# Side-chain swaps in a nanobody against a Roadblock/LAMTOR2 protein

The starting design was a 116-residue nanobody modelled against the edge of a β-sheet in its target, a Roadblock/LAMTOR2 domain-containing protein from Myxococcia. All structures and binding effects here were computed, not measured in a laboratory.

Target: MNSTARSPIRVTPLPRPGRRVAERRKQRSKGTGDAIELALSAAAQGSDLDVVLIADDYGMLVASSSTDLDLEMLAAITPIVSRGRAKATIKRNGEHRDLSVKSIKVLGETLHVAALGGQPSTRALGVMRSVTAARRILG

Starting nanobody: QLQLVESGGGLVQAGGSMRLSCAASGTLTIIWMGWHRQAPGKQRELVAKINSDIMIYDDSVKGRFTISRDNTKNTVYLQMNSLKVEDTAVYYCAAQVEDPNGDFYWGQGTQVTVSS

The predicted pose of the binder on its target:
């Protein structure tokens, strides 16, 4: 009988959305939401990315470019990837796609701008364009 | 319950390759499976983990190590290429299950030694 002792190390559960961030999102106009998602879509298209998304520090989706991907899990891992020395890769249609995450502060809240796919240099450019848009539109 | 059975490990020269395997058996639903390692005098740290098609790697191994999973066998593989002396450690298979406590289950560990 293989007797394996349980590890004393516990892994912190994925973050959940903060009420303050959700309330500030609720107060934003429809125009702001449309503007940010248009900007993210332009950045994704301009850098040939699968998706660009913004998540809060609890891993809840704030905005994204147009995509058929399941964004719930991608949004949930962005705080973990941004805080750790970790890299994330997603398998899509038999191909591996890298995720890049950059964290920013907007109105006192931490947001994570993430981009999937493309080449490393163009993905980095797409992330920075999206950061610029997020600061302008959500700030 | 959940049991993790590891295979692989051993001695390899720097620049070489090695593959670890870990098979899970039991009735628990697994959210994440992966590998952690513990070098002498250091804390156990994440190497790589996989959930469905999402793979997360420690920065020090990205591009050299590849994690994969055969969902039909609940088996996870770690392909380690371009091994370095600093990769020397005891490697533990780990699984995080869906339960109220978010418990982790661990394998027995296997030594990987990379010689220069």
């Amino acid at each position: 009988m293989n007797s394996t002792a349980r590890s004393p190390i516990r892994v912190t559960p994925l973050p959940r959305p903060g009420r303050r961030v959700a309330e500030r999102r609720k107060q934003r106009s429809k125009g702001t939401g449309d503007a940010i998602e248009l900007a993210l879509s332009a950045a994704a298209q301009g850098s040939d990315l699968d998706v660009v998304l913004i998540a809060d520090d609890y891993g809840m989706l704030v905005a994204s470019s147009s995509t058929d991907l399941d964004l719930e899990m991608l949004a949930a891992i962005t705080p973990i990837v941004s805080r750790g020395r970790a890299k994330a890769t997603i398998k899509r249609n038999g191909e591996h796609r890298d995720l890049s995450v950059k964290s920013i502060k907007v109105l006192g809240e931490t947001l994570h701008v993430a981009a999937l796919g493309g080449q490393p240099s163009t993905r980095a450019l797409g992330v920075m364009r999206s950061v610029t848009a997020a600061r302008r539109i959500l700030g | 319950q959940l049991q993790l059975v590891e295979s692989g490990g051993g001695l390899v020269q720097a620049g070489g390759s090695m593959r670890l395997s870990c098979a899970a058996s039991g009735t628990l639903t697994i959210i994440w499976m992966g590998w952690h390692r513990q070098a002498p005098g250091k804390q156990r740290e994440l190497v790589a983990k996989i959930n469905s098609d999402i793979m997360i790697y420690d920065d020090s191994v990205k591009g050299r190590f590849t994690i994969s999973r055969d969902n039909t066998k609940n088996t996870v593989y770690l392909q380690m290429n371009s091994l370095k002396v600093e990769d020397t450690a005891v490697y533990y298979c780990a699984a995080q299950v869906e339960d109220p406590n978010g418990d982790f289950y661990w394998g027995q560990g296997t030594q990987v030694t990379v010689s220069s």

Numbering runs sequentially along each chain and follows no antibody scheme.

The nanobody's CDR2 region lay alongside a target strand, with D53, M55, Y57 and framework residue D59 making backbone hydrogen bonds to target K91, T89, K87 and R85, respectively. Binder D59 and K62 added salt bridges to target K87 and D98. Binder I54 and W32 met M73 and I77 on a target helix, while binder R44 and F104 rested against I9 and V11 in the target's N-terminal loop.

## M55L and D103Q

The M55L/D103Q design looked like a worse binder than the start in the prediction. Binder M55 had lain across target T89, I90, K91 and H96, whereas D103 in CDR3 had no lasting partner. Branched leucine may have fitted that surface less well, but the complex could not be placed reliably, and neither swap was tested alone.

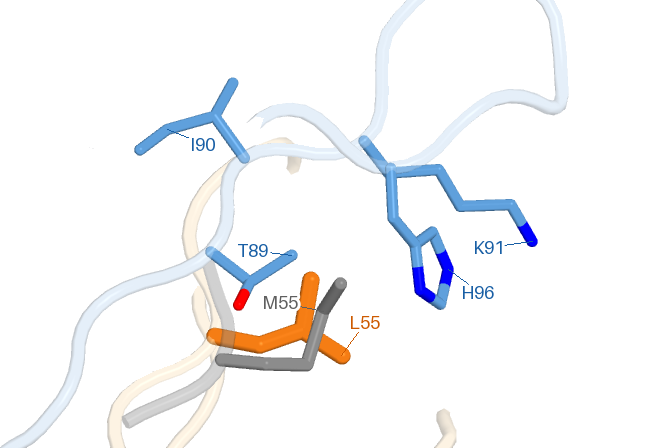
M55L beside target T89, I90, K91 and H96, with the old side chain gray, the new one orange and target residues blue. Throughout, dashed lines are the polar contacts of just the one model drawn; the text follows the consensus of the predictions, so the two can differ.

## I54M

Placed in the starting design, I54M shifted predicted binding unfavorably. Binder I54 had touched both M73 on the target helix and I90 on the strand. No trustworthy arrangement emerged for methionine, though a compact, branched side chain plausibly suited that junction better than a long, flexible one.

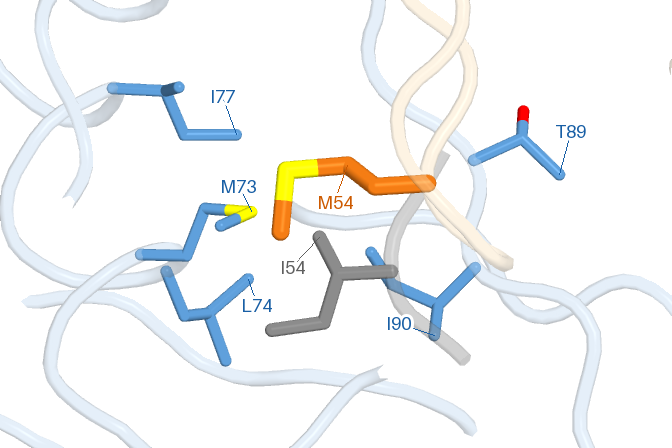
I54M among target M73, L74, I77 and I90.

## I56L

As a variant of the start, I56L was a stronger predicted binder and became the current lead. Isoleucine at this CDR2 position had only grazed target I77, A86, K87 and A88. Leucine settled against I77 and A88, although binder M55 lost its contact with target K91. Moving the branch one carbon outward probably put the same hydrophobic bulk within better reach of the target.

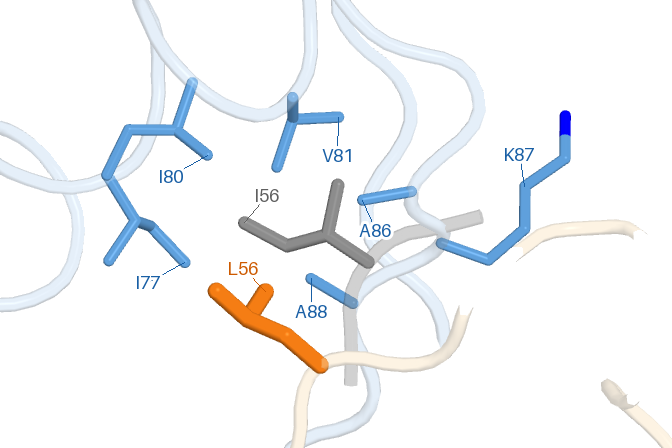
I56L with target I77, I80, V81 and A86 through A88.

## D53H

With D53H, modelled binding dropped sharply. Binder D53 had leaned against target K91 and bonded to its backbone at one end of the paired strands. A small, negative side chain may suit that lysine better than a bulky, mostly neutral ring, but the new structure was too uncertain to confirm this.

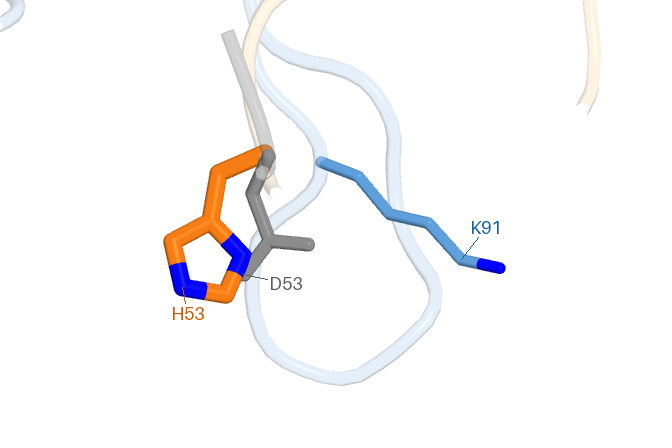
D53H next to target K91.

## W32I

The W32I design looked far worse than the current lead in predicted binding. In the lead, this CDR1 tryptophan spanned target L14 and I77, linking the N-terminal loop and the helix. Isoleucine is also hydrophobic but presumably could not cover the same area, and the design had no dependable docking position.

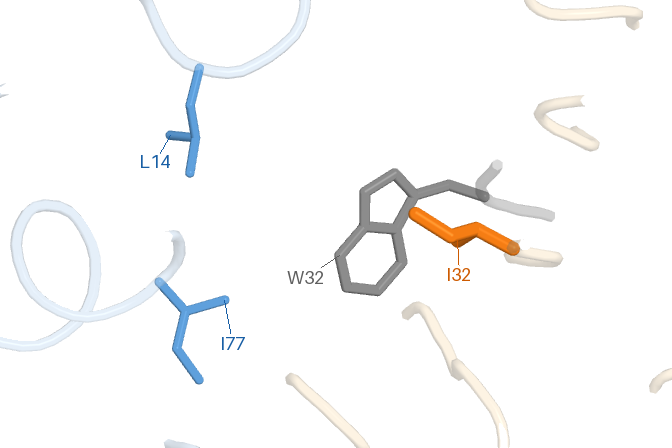
W32I with target L14 and I77.

## Y57D

Introducing Y57D into the current lead moved computed binding unfavorably and left the complex poorly defined. Binder Y57 had bonded to target K87 through the backbone, which aspartate could in principle also do. That contact alone does not explain the loss, but aspartate is a poor strand former and may have unsettled the pairing.

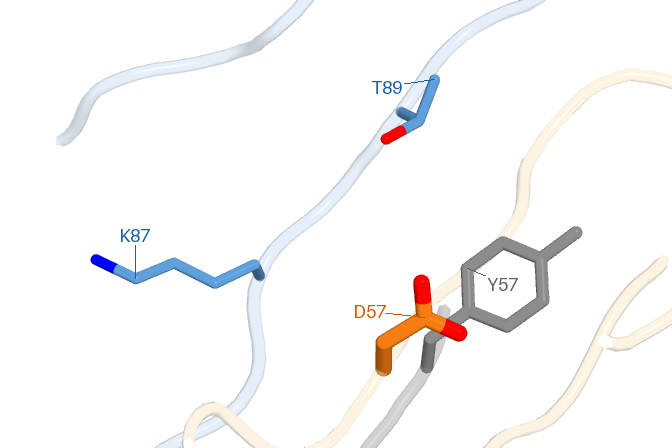
Y57D opposite target K87 and T89.

## Y57I and Q96N

The design carrying Y57I and Q96N was a much weaker predicted binder. Binder Y57 had paired with target K87, and Q96 in CDR3 had merely brushed target V11 and P13. The new contacts could not be read with confidence. Isoleucine favors strands, so strand preference alone cannot explain both tyrosine replacements. The aromatic ring may matter, although Q96N could share the blame.

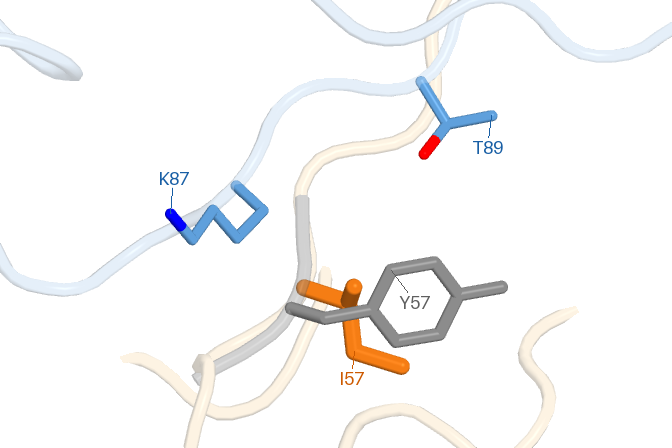
Y57I opposite target K87 and T89.

## Q96Y

Q96Y came next, and binding fell in the model. Glutamine's faint contacts with target V11 and P13 gave way to a tyrosine with no consistent partner. The larger ring apparently added bulk without adding interface.

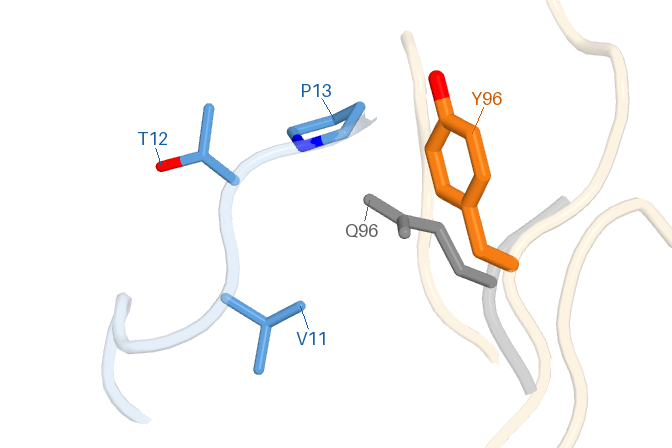
Q96Y near target V11, T12 and P13.

## F104L

The F104L design looked neither better nor worse in predicted binding, so the current lead stayed. Phenylalanine in CDR3 had rested on target V11, while leucine only skimmed target P8 and I9 as the nanobody moved. The aromatic contact seemed dispensable.

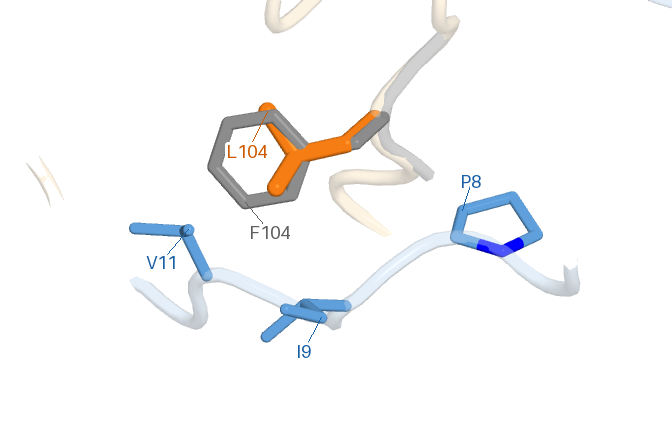
F104L near target P8, I9 and V11, with the old binder laid onto the new pose.

## Q96E and F104T

Together, Q96E and F104T shifted predicted binding favorably, and both were carried forward. The nanobody repositioned, bringing E96 against target T12, while T104 kept no regular contact in place of the old one with target V11. A negative charge may suit this arginine-rich target loop, but the gain cannot be assigned to either swap alone.

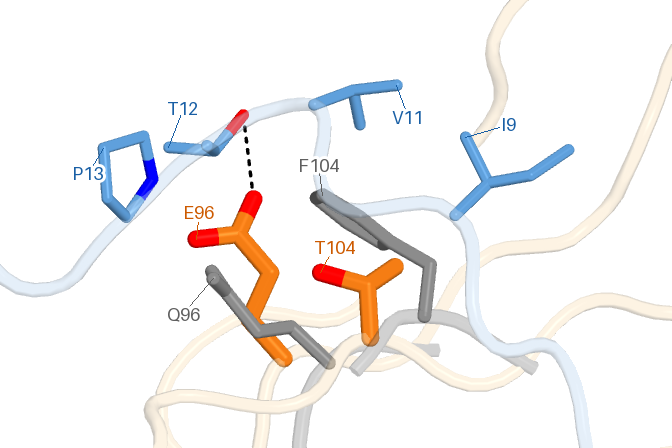
F104T and Q96E beside target I9, V11, T12 and P13.

## S52R

The S52R design was a stronger computed binder and took over as the current lead. Serine in CDR2 had made no persistent contact, whereas arginine just reached target D70 in an adjusted orientation. Attraction between the long, positive side chain and the aspartate is a reasonable explanation, though the contact was slight.

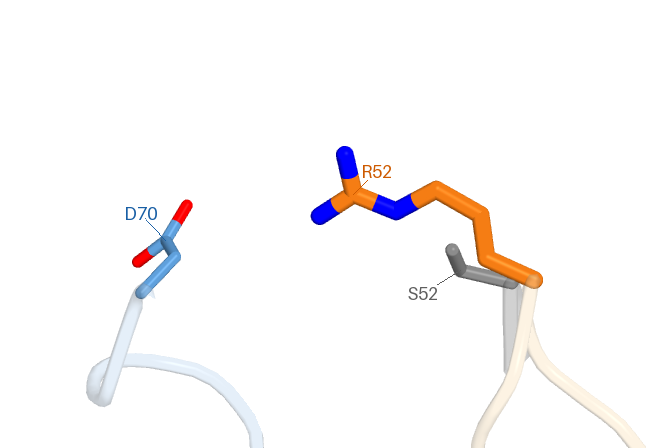
S52R near target D70.

## N51H and D58W

With N51H and D58W, modelled binding rose, and both CDR2 swaps were kept. Histidine preserved asparagine's contact with target M73. Tryptophan lay against target R85, which aspartate had hardly reached. The nanobody also moved, and its D59 stopped packing against target K87. An indole offers arginine a broad surface to lie on, which may have helped, but the two swaps were not separated.

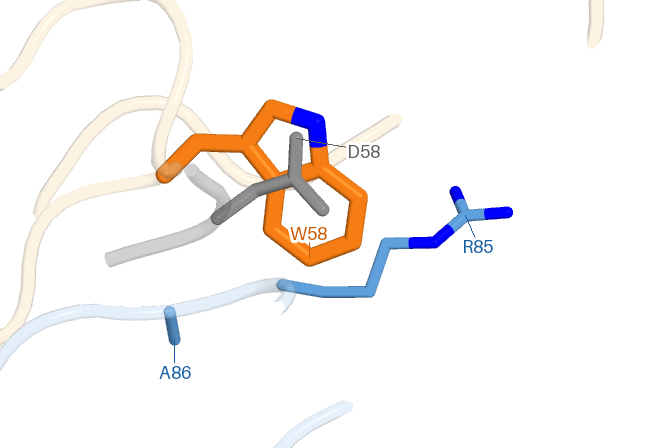
D58W beside target R85 and A86.

## K49I

The K49I design looked about level with the current lead in predicted binding and was set aside. Lysine in CDR2 had lacked a stable partner, while isoleucine met target L14. As the complex rearranged, binder I31 gained contact with target R16, and binder W32 touched target L14 and hydrogen-bonded to the backbone of P15. However, binder D59 lost its salt bridge to target K87, perhaps cancelling those gains.

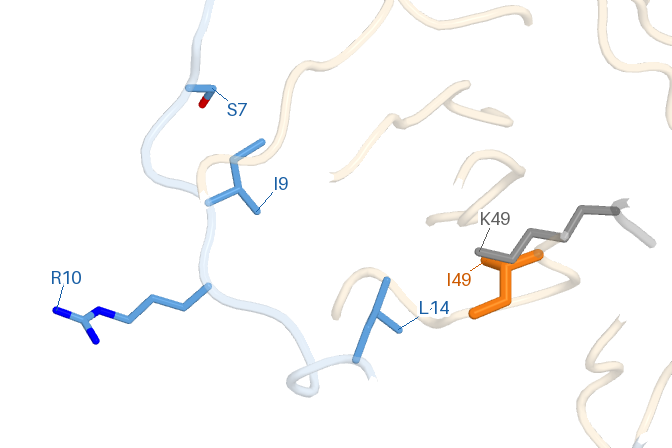
K49I with target S7, I9, R10 and L14.

## E96L

Placed in the current lead, E96L left predicted binding about where it was and was not adopted. By this stage binder E96 had no steady partner. In a changed orientation, leucine and binder W32 both reached target L14, and binder R44 met target I9. These added contacts do not explain the flat result.

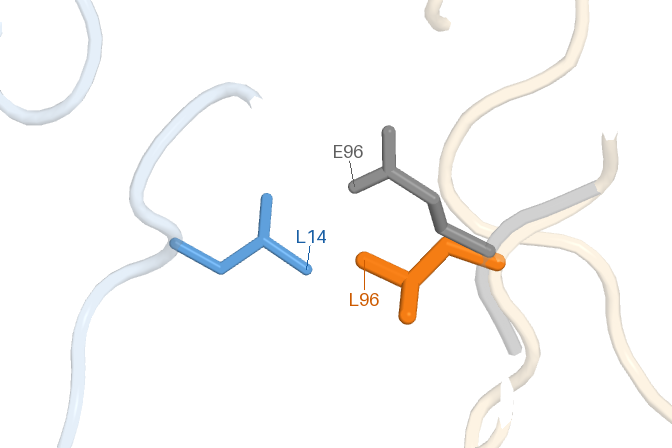
E96L near target L14, with the old binder laid onto the new pose.

## K49S

The K49S design was a stronger predicted binder and became the current lead. Serine itself only brushed target L14, but the nanobody resettled. As with K49I, binder I31 gained target R16, and binder W32 gained target L14 and the P15 hydrogen bond. This time the salt bridge to target K87 survived. Removing lysine may have let the positively charged target loop approach, with small serine accommodating it at less cost than isoleucine.

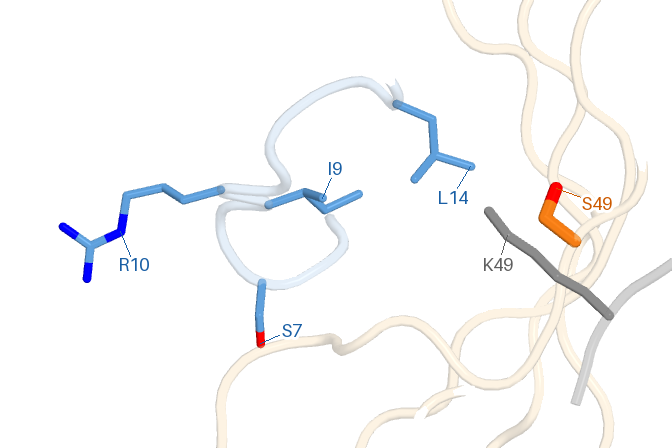
K49S with target S7, I9, R10 and L14.

## M55S

When M55S was tried, computed binding dropped. Serine kept the backbone bond to target T89 but lost methionine's contact with target H96, and binder D59's salt bridge to target K87 also disappeared. Backbone pairing thus seemed to be only part of this position's job.

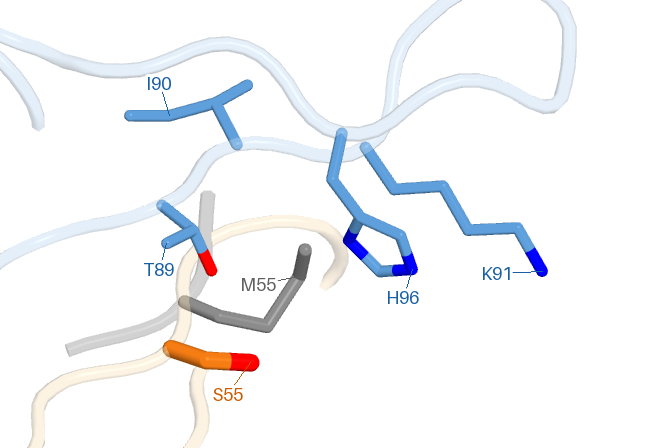
M55S beside target T89, I90, K91 and H96.

## L56V and W58Q

The L56V/W58Q design looked like a far worse binder in the prediction. Valine kept target A88 but traded I77 for V11, and glutamine scarcely reached target R85. The nanobody moved, separating its L46 from target L14 and its M55 from target H96. Shrinking both side chains probably loosened the packing around the paired strands, though their individual shares are unknown.

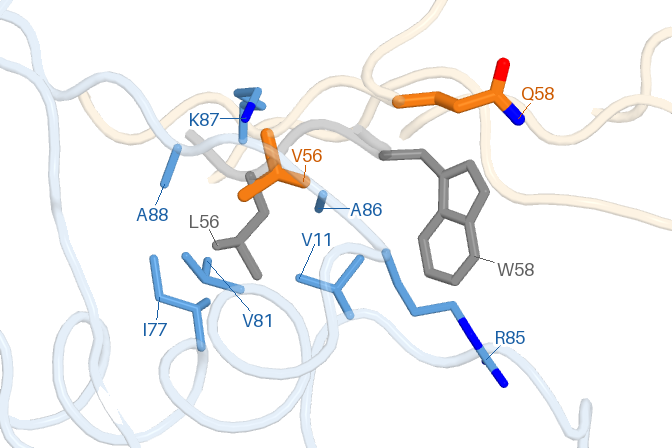
L56V and W58Q with target V11, I77, V81 and R85 through A88.

## What this target wants from a binder

The best design overall combined K49S, N51H, S52R, I56L, D58W, Q96E and F104T. Its predicted binding was far better than the start's, and its interface was modelled with confidence.

Final nanobody: QLQLVESGGGLVQAGGSMRLSCAASGTLTIIWMGWHRQAPGKQRELVASIHRDIMLYWDSVKGRFTISRDNTKNTVYLQMNSLKVEDTAVYYCAAEVEDPNGDTYWGQGTQVTVSS

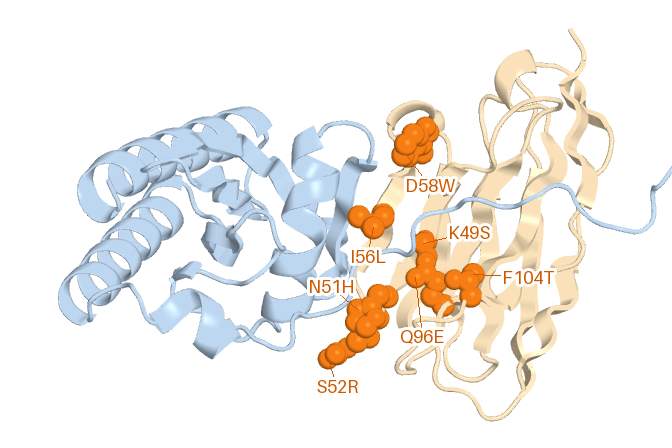
The final complex, with the target pale blue, the binder pale orange and side chains that differ from the start as orange spheres.

The predictions favor a binder strand paired with target R85 through K91, supported by well-fitted side chains. On the binder, that means aspartate at 53, compact isoleucine at 54, long methionine at 55, leucine at 56 reaching the helix, and tyrosine at 57. Tryptophan at 58, against target R85, was favored together with histidine at 51.

They also favor a broad aromatic at binder position 32, spanning the target's helix and loop, and a small residue at 49. Complementary charges completed the final model, with binder R52, D59, K62 and E96 forming salt bridges to target D70, K87, D98 and R16, respectively.

Binder position 104 was forgiving, and 96 tolerated leucine but fared worse with tyrosine. The predictions argue against shrinking W32 or M55, trimming positions 56 and 58 together, and assuming that D53 or Y57 can be freely replaced because its hydrogen bond comes from the backbone.